The target is a bacterial cupin domain-containing protein.

Target sequence: MTGAIVEFKPGARTAWHSHPLGQTLIVTEGVGWTQVEGEPIVEFQAGDILLCPADKKHWHGATPTQGMTHVAVQEALDGKNVTWMEKVTDAQYLIGPPNG

Starting minibinder sequence: GRTYRIYASAESKRLAERRRNAIVDIVKNNPGKSPDELRKLISKAIDRITSGPSIIIIEWYEGGKLKEIDVDIGLDPDYHMVEATVVVN

The two are predicted to dock like this:
Amino acid sequence: MTGAIVEFKPGARTAWHSHPLGQTLIVTEGVGWTQVEGEPIVEFQAGDILLCPADKKHWHGATPTQGMTHVAVQEALDGKNVTWMEKVTDAQYLIGPPNG
Amino acid sequence: GRTYRIYASAESKRLAERRRNAIVDIVKNNPGKSPDELRKLISKAIDRITSGPSIIIIEWYEGGKLKEIDVDIGLDPDYHMVEATVVVN
Repeated sequence: MTGAIVEFKPGARTAWHSHPLGQTLIVTEGVGWTQVEGEPIVEFQAGDILLCPADKKHWHGATPTQGMTHVAVQEALDGKNVTWMEKVTDAQYLIGPPNG
Repeated sequence: GRTYRIYASAESKRLAERRRNAIVDIVKNNPGKSPDELRKLISKAIDRITSGPSIIIIEWYEGGKLKEIDVDIGLDPDYHMVEATVVVN
């Protein structure tokens, strides 16, 4: 069995990227943000399970004020099945989730 | 026994080496800790060395394969990266 634990400090997020087989993230601590290109940013928190869709350009990370930790299983960071793209700029990131 | 490959990255080589050395010390001095316990110790050490966005990744493989620890800052793909291998037990 292969697994990974990933911690994002406040303000940290991945580059835009895609997974050919998708990715399951089990959020264990904190509050985070995720976004599929062309869709709004969604907020999530400890206890949530994120299903990152296959072959969709997306990112995930912490919020600007809170860190986030998740576990990934099976597809976590073999490193060879991820297409890394451009950085998520501060302007894109700080849009945040829609005002509810 | 467990073997770790440690990757540390930062906006400068000097900072990446400081991160790598701190992680190596933690892994060596805590051989009975689980990956999550190591993550928490590493997280505290990184906070003492630097502030701002950073990402800590700990990977493991069952069956005696190499496990990896990586520290990355998710802002710039041109980061300096350093690595080390640590055998425990």

Every structure and outcome here comes from a computed prediction of the interface, and no affinity has been measured.

Design 1 makes I58V, E59R and Y61V in strand 2 of the starting binder, the first parent. I58 pairs its backbone with target I5, E59 grazes target G3 and A4, and Y61 rests on target T2. Predicted affinity decreases sharply. The variant cannot be placed reliably on the target, and no single mutation can be blamed.

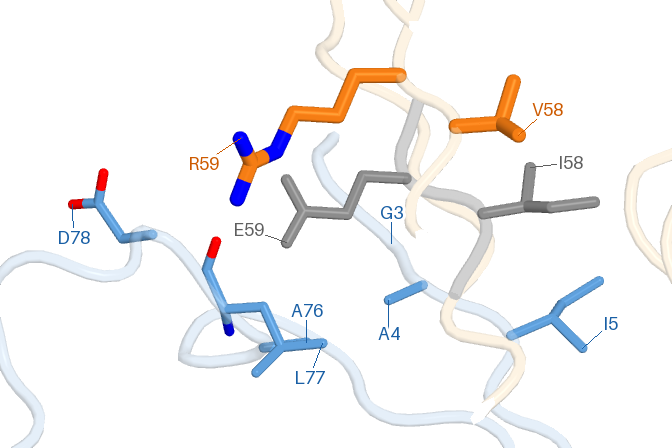
I58V and E59R overlaid on the parent's pose near target G3, A4 and I5, with old side chains gray, new ones orange and target residues blue. These views use one predicted model apiece and draw its polar contacts as dashes; the text follows the consensus of the predictions, so the two can differ.

Design 2 combines P35L and D36M in helix 2 with W60V in strand 2. P35 and D36 meet target I5, the former only lightly, while W60 covers target G3, A4 and I5. The mutations are predicted to diminish binding greatly. No dependable pose emerges; valine may be too small to replace the tryptophan's broad surface.

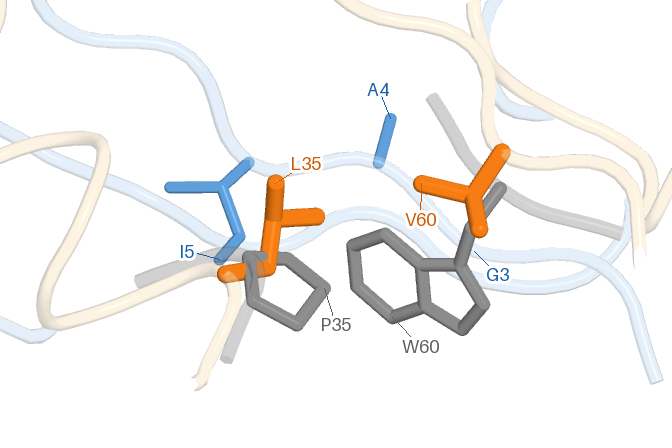
W60V and P35L overlaid near target G3, A4 and I5.

Design 3 carries Y61L and the loop mutations L75A and D76H. Y61 lies against target T2, while L75 and D76 brush target R13 and K87, respectively. A large decrease in predicted affinity follows. The placement is uncertain, so contacts offer no explanation.

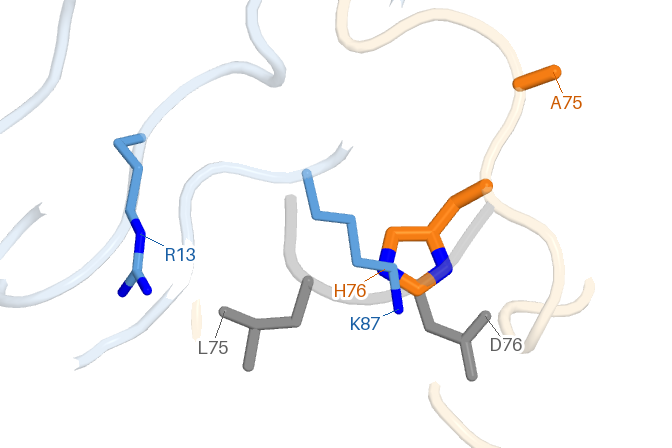
L75A and D76H overlaid near target R13 and K87.

In design 4, I55F and Y61E replace strand 2 residues that touch target F8 and T2, respectively. Predicted affinity decreases steeply. There is no trustworthy pose, though a bulkier ring beside target F8 or the loss of tyrosine packing could be responsible.

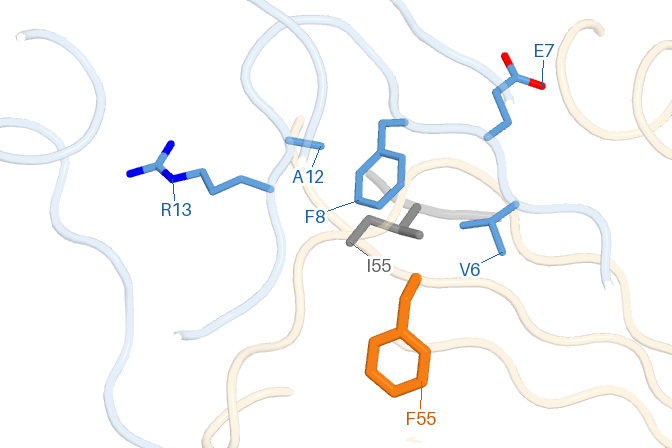
I55F overlaid near target F8 and A12.

Design 5 introduces R39I, S54L and I55K. R39, in helix 2, forms salt bridges with target E7 and E29, loop residue S54 pairs its backbone with target K9, and I55 contacts target F8. This set is predicted to diminish binding severely. The pose is unresolved, but isoleucine cannot form the salt bridges, and lysine probably suits an aromatic neighbor less than isoleucine does.

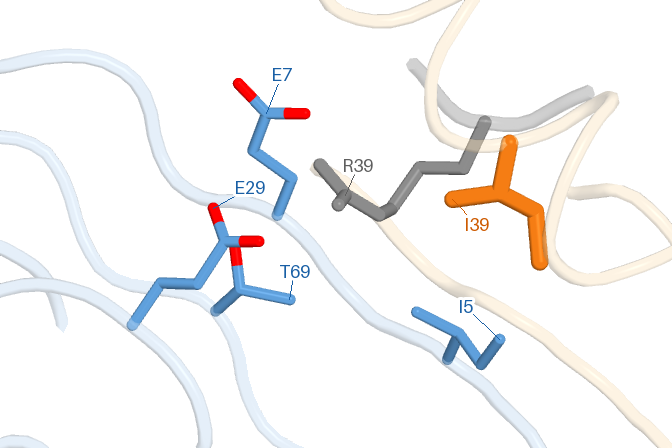
R39I overlaid near target E7, E29 and T69.

Design 6 makes D47F, I57L and W60Y. D47, in helix 2, pairs its charge with target K9, I57 sits on target V6, and W60 spans target G3 to I5. Predicted affinity decreases greatly. No reliable complex results, and the removed charge is one possible cause.

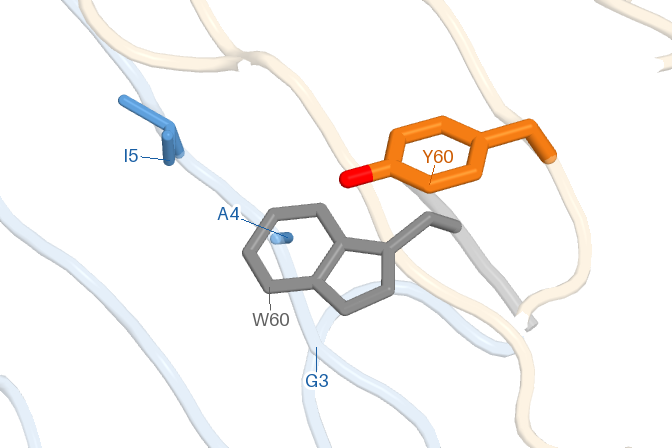
W60Y overlaid near target G3, A4 and I5.

Design 7 changes the middle of strand 2 with I56A and I58L. These isoleucines form backbone hydrogen bonds with target E7 and I5, respectively. Predicted affinity decreases. The binder shifts: A56 only skims target I5 and V6, L58 skims target G3 and A4, and R39 loses its salt bridge to target E29. Beta-branched side chains favor an extended backbone, so the isoleucines may help hold the strands in register.

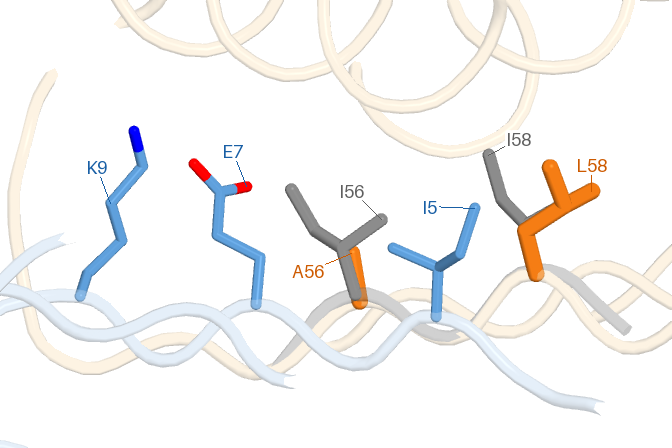
I56A and I58L with target I5, E7 and K9.

Design 8 applies I55M and Y61H to the residues lying against target F8 and T2. The pair is predicted to diminish binding strongly. Without a settled pose, poorer packing at either end of the strand is only a guess.

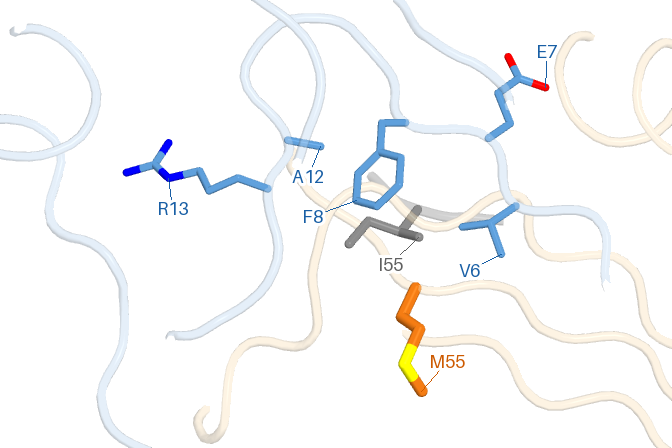
I55M overlaid near target F8 and A12.

Design 9 contains S43Y, S54L and D76W. S43, in helix 2, hydrogen-bonds to target E7 and K9, S54 pairs with target K9, and D76 grazes target K87. Predicted affinity decreases by a wide margin. The binder finds no convincing position, perhaps because tyrosine is too large for the serine's polar niche.

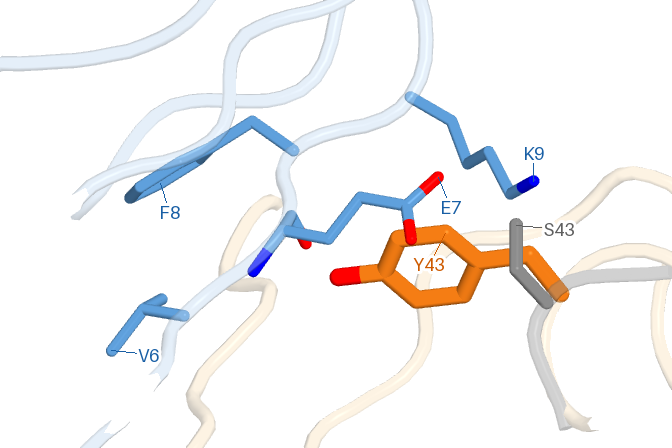
S43Y overlaid near target E7 and K9.

Design 10 alters helix 2 with D36E, R39L and S43K. D36 sits near the like-charged target E29, R39 bridges target E7 and E29, and S43 bonds to target E7 and K9. The result is a sharp decrease in predicted affinity. The pose is uncertain, but removing the glutamates' positive partner and putting lysine beside target K9 may both spoil the charge match.

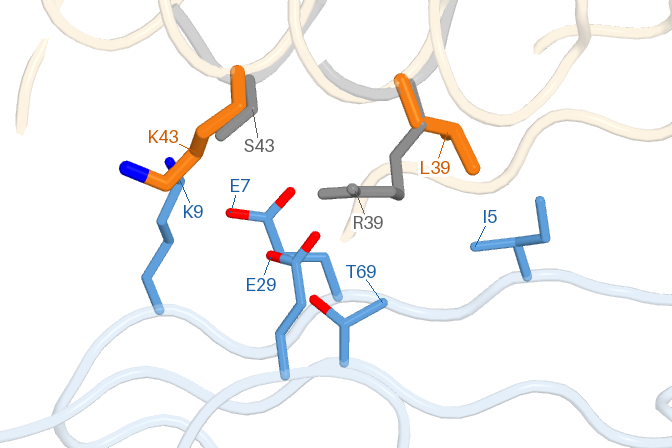
R39L and S43K overlaid near target E7, K9 and E29.

In design 11, R39Y and W60K replace the arginine bridging target E7 and E29 and the tryptophan covering target G3 to I5. Together they are predicted to diminish binding greatly. No reliable placement is found. Tyrosine lacks the charge and lysine the flat ring, so either could matter.

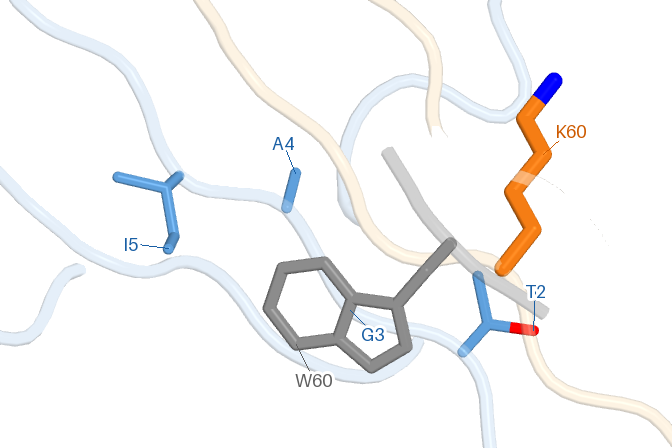
W60K overlaid near target G3, A4 and I5.

Design 12 makes the loop mutations E62D and K67D. E62 lies against target M1 and pairs with its backbone, while K67 has no lasting target contact. Predicted affinity increases, and this design becomes the parent. Neither aspartate holds a steady contact, but in helix 2, R39 gains a hydrogen bond to target T69 and K40 a salt bridge to target E29. The benefit therefore seems indirect.

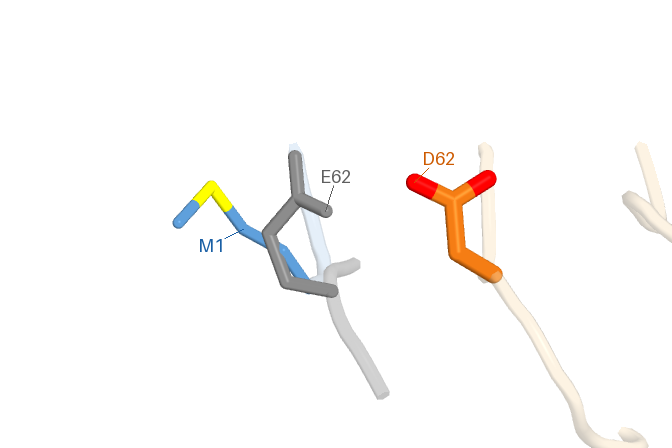
E62D with target M1.

Design 13 adds L15I in helix 1 and the loop mutations T50D and S54V. Of the old residues, only S54 engages the target, pairing with target K9. The trio is predicted to boost binding and is carried forward. V54 keeps the backbone bond, and the other two still lack steady contacts. Valine may stabilize the extended chain entering strand 2, though its effect is not isolated.

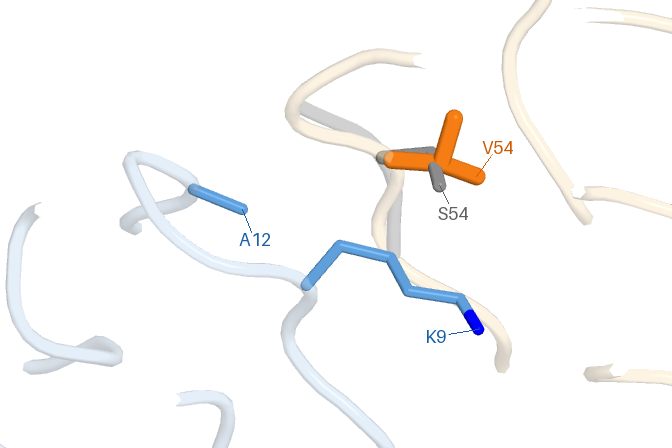
S54V with target K9 and A12.

Design 14 brings D70T and V71I to loop positions with no persistent target contact. Predicted affinity is essentially unchanged, and the parent stays. I71 just reaches target M1, A4 and A72, apparently too lightly to matter, and T70 gains no partner.

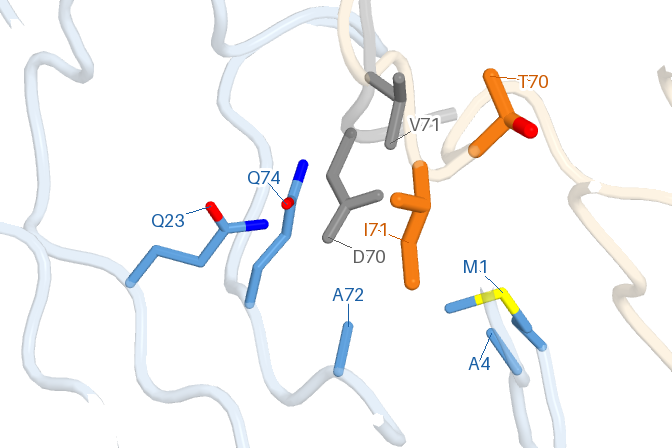
V71I and D70T with target M1, A4 and A72.

Design 15 combines the loop mutations D67L, V71I and D76G. In the current parent, D76 forms a salt bridge with target K87, while the other two make no steady contact. Predicted affinity decreases sharply. L67 grazes target Q74 and I71 meets target V6, but G76 loses contact. Since V71I is tolerated in design 14, the broken salt bridge or the change at position 67 is the likelier cause.

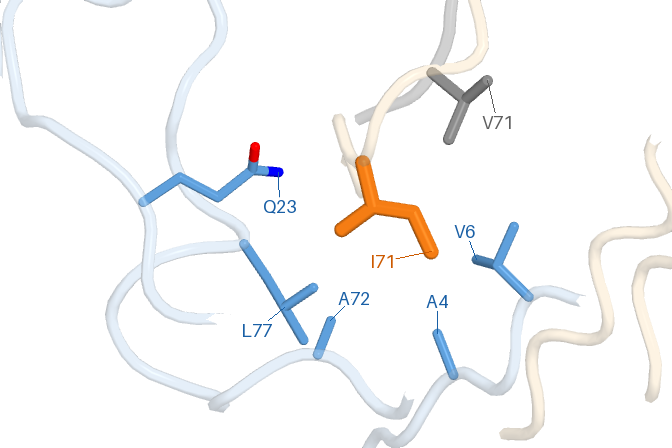
V71I with target A4, V6 and A72.

Design 16 makes R19Y in helix 1, D70P in a loop and T85I in strand 3. None of the old residues consistently touches the target. The combination is predicted to boost binding and becomes the parent. The new residues also lack steady contacts, so direct interactions do not explain the gain. Proline might stiffen its loop, or isoleucine favor its strand.

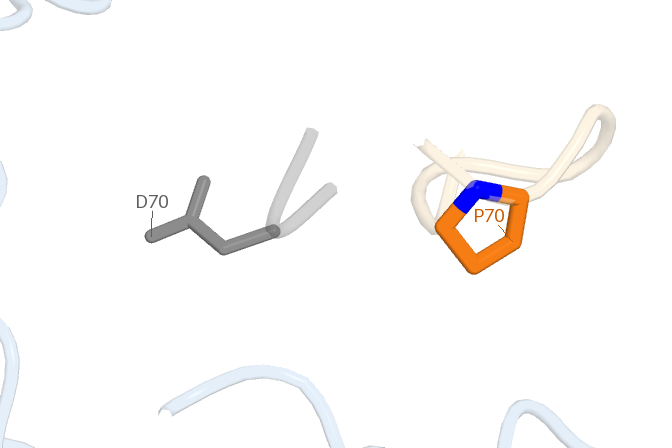
D70P, with no target residue close enough to draw.

Design 17 introduces K40R, D76E and D78N. K40 forms a salt bridge with target E29, D76 now rests against target K87, and nearby D78 brushes that same lysine. Predicted affinity decreases greatly. E76 and N78 both lie against target K87, but R40 has no steady partner, D36 leaves target I5, and R39 loses its salt bridge to target E7. A loosened helix 2 probably outweighs the added loop contact.

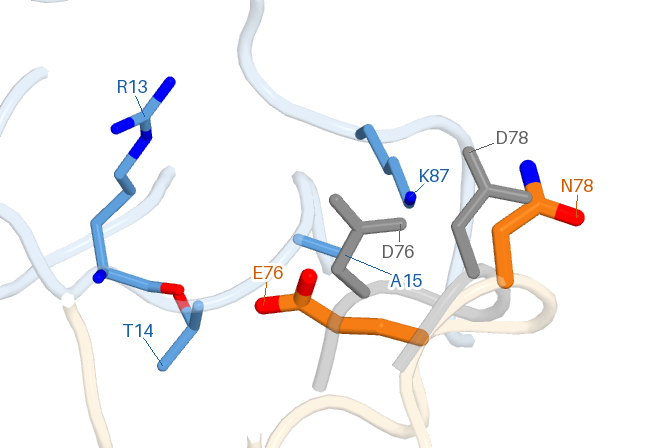
D76E and D78N with target R13 and K87.

Design 18 carries Y61F, E68R and D76E. In the parent, Y61 touches target M1, loop residue E68 has no stable contact, and D76 meets target K87. These mutations are predicted to diminish binding severely. F61 moves to target T2, D62 pairs with target M1, and E76 stays on target K87, yet D36 and R39 lose the same contacts as in design 17. The shared D76E is a suspect, though it never appears alone.

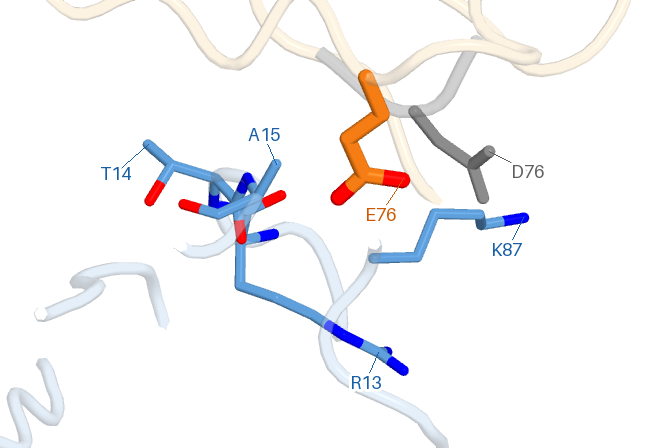
D76E with target R13 and K87.

Design 16 is the best overall, with a large increase in predicted affinity over the start. It carries L15I, R19Y, T50D, S54V, E62D, K67D, D70P and T85I.

Final sequence: GRTYRIYASAESKRIAERYRNAIVDIVKNNPGKSPDELRKLISKAIDRIDSGPVIIIIEWYDGGKLDEIPVDIGLDPDYHMVEAIVVVN

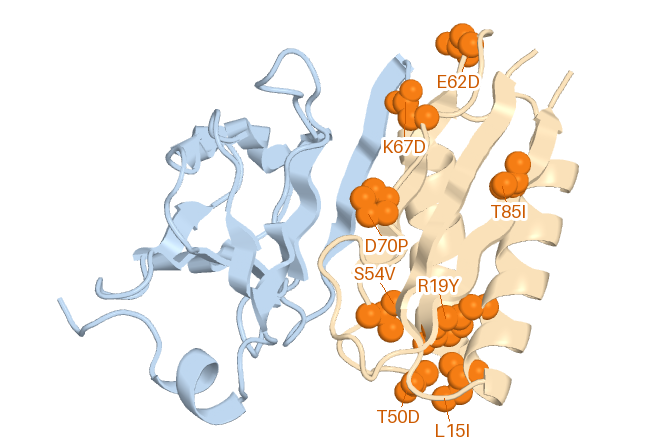
The final complex, with the target pale blue, the binder pale orange and side chains that differ from the start as orange spheres.

The predictions favor a binder that pairs a strand with the target's N-terminal segment, from target T2 to K9. Binder V54, I56, I58 and W60 supply the backbone bonds. Beta-branched hydrophobic residues appear to suit positions 54 to 58, with I55 on target F8 and I57 on target V6, followed by aromatic W60 and Y61 near the target's terminus. Helix 2 supplies the polar match: positive R39 for target E7 and E29, K40 for target E29, small S43 for target E7 and K9, and negative D47 for target K9. Loop residues D72 and D76 add contacts with target W84 and K87.

Because mutations always come in groups, advice on single positions is inferred. The predictions disfavor designs that remove the charge at 39, enlarge S43, or replace the strand 2 isoleucines, W60, Y61 or D76, even conservatively. They favor keeping this core and adjusting the loops and scaffold around it.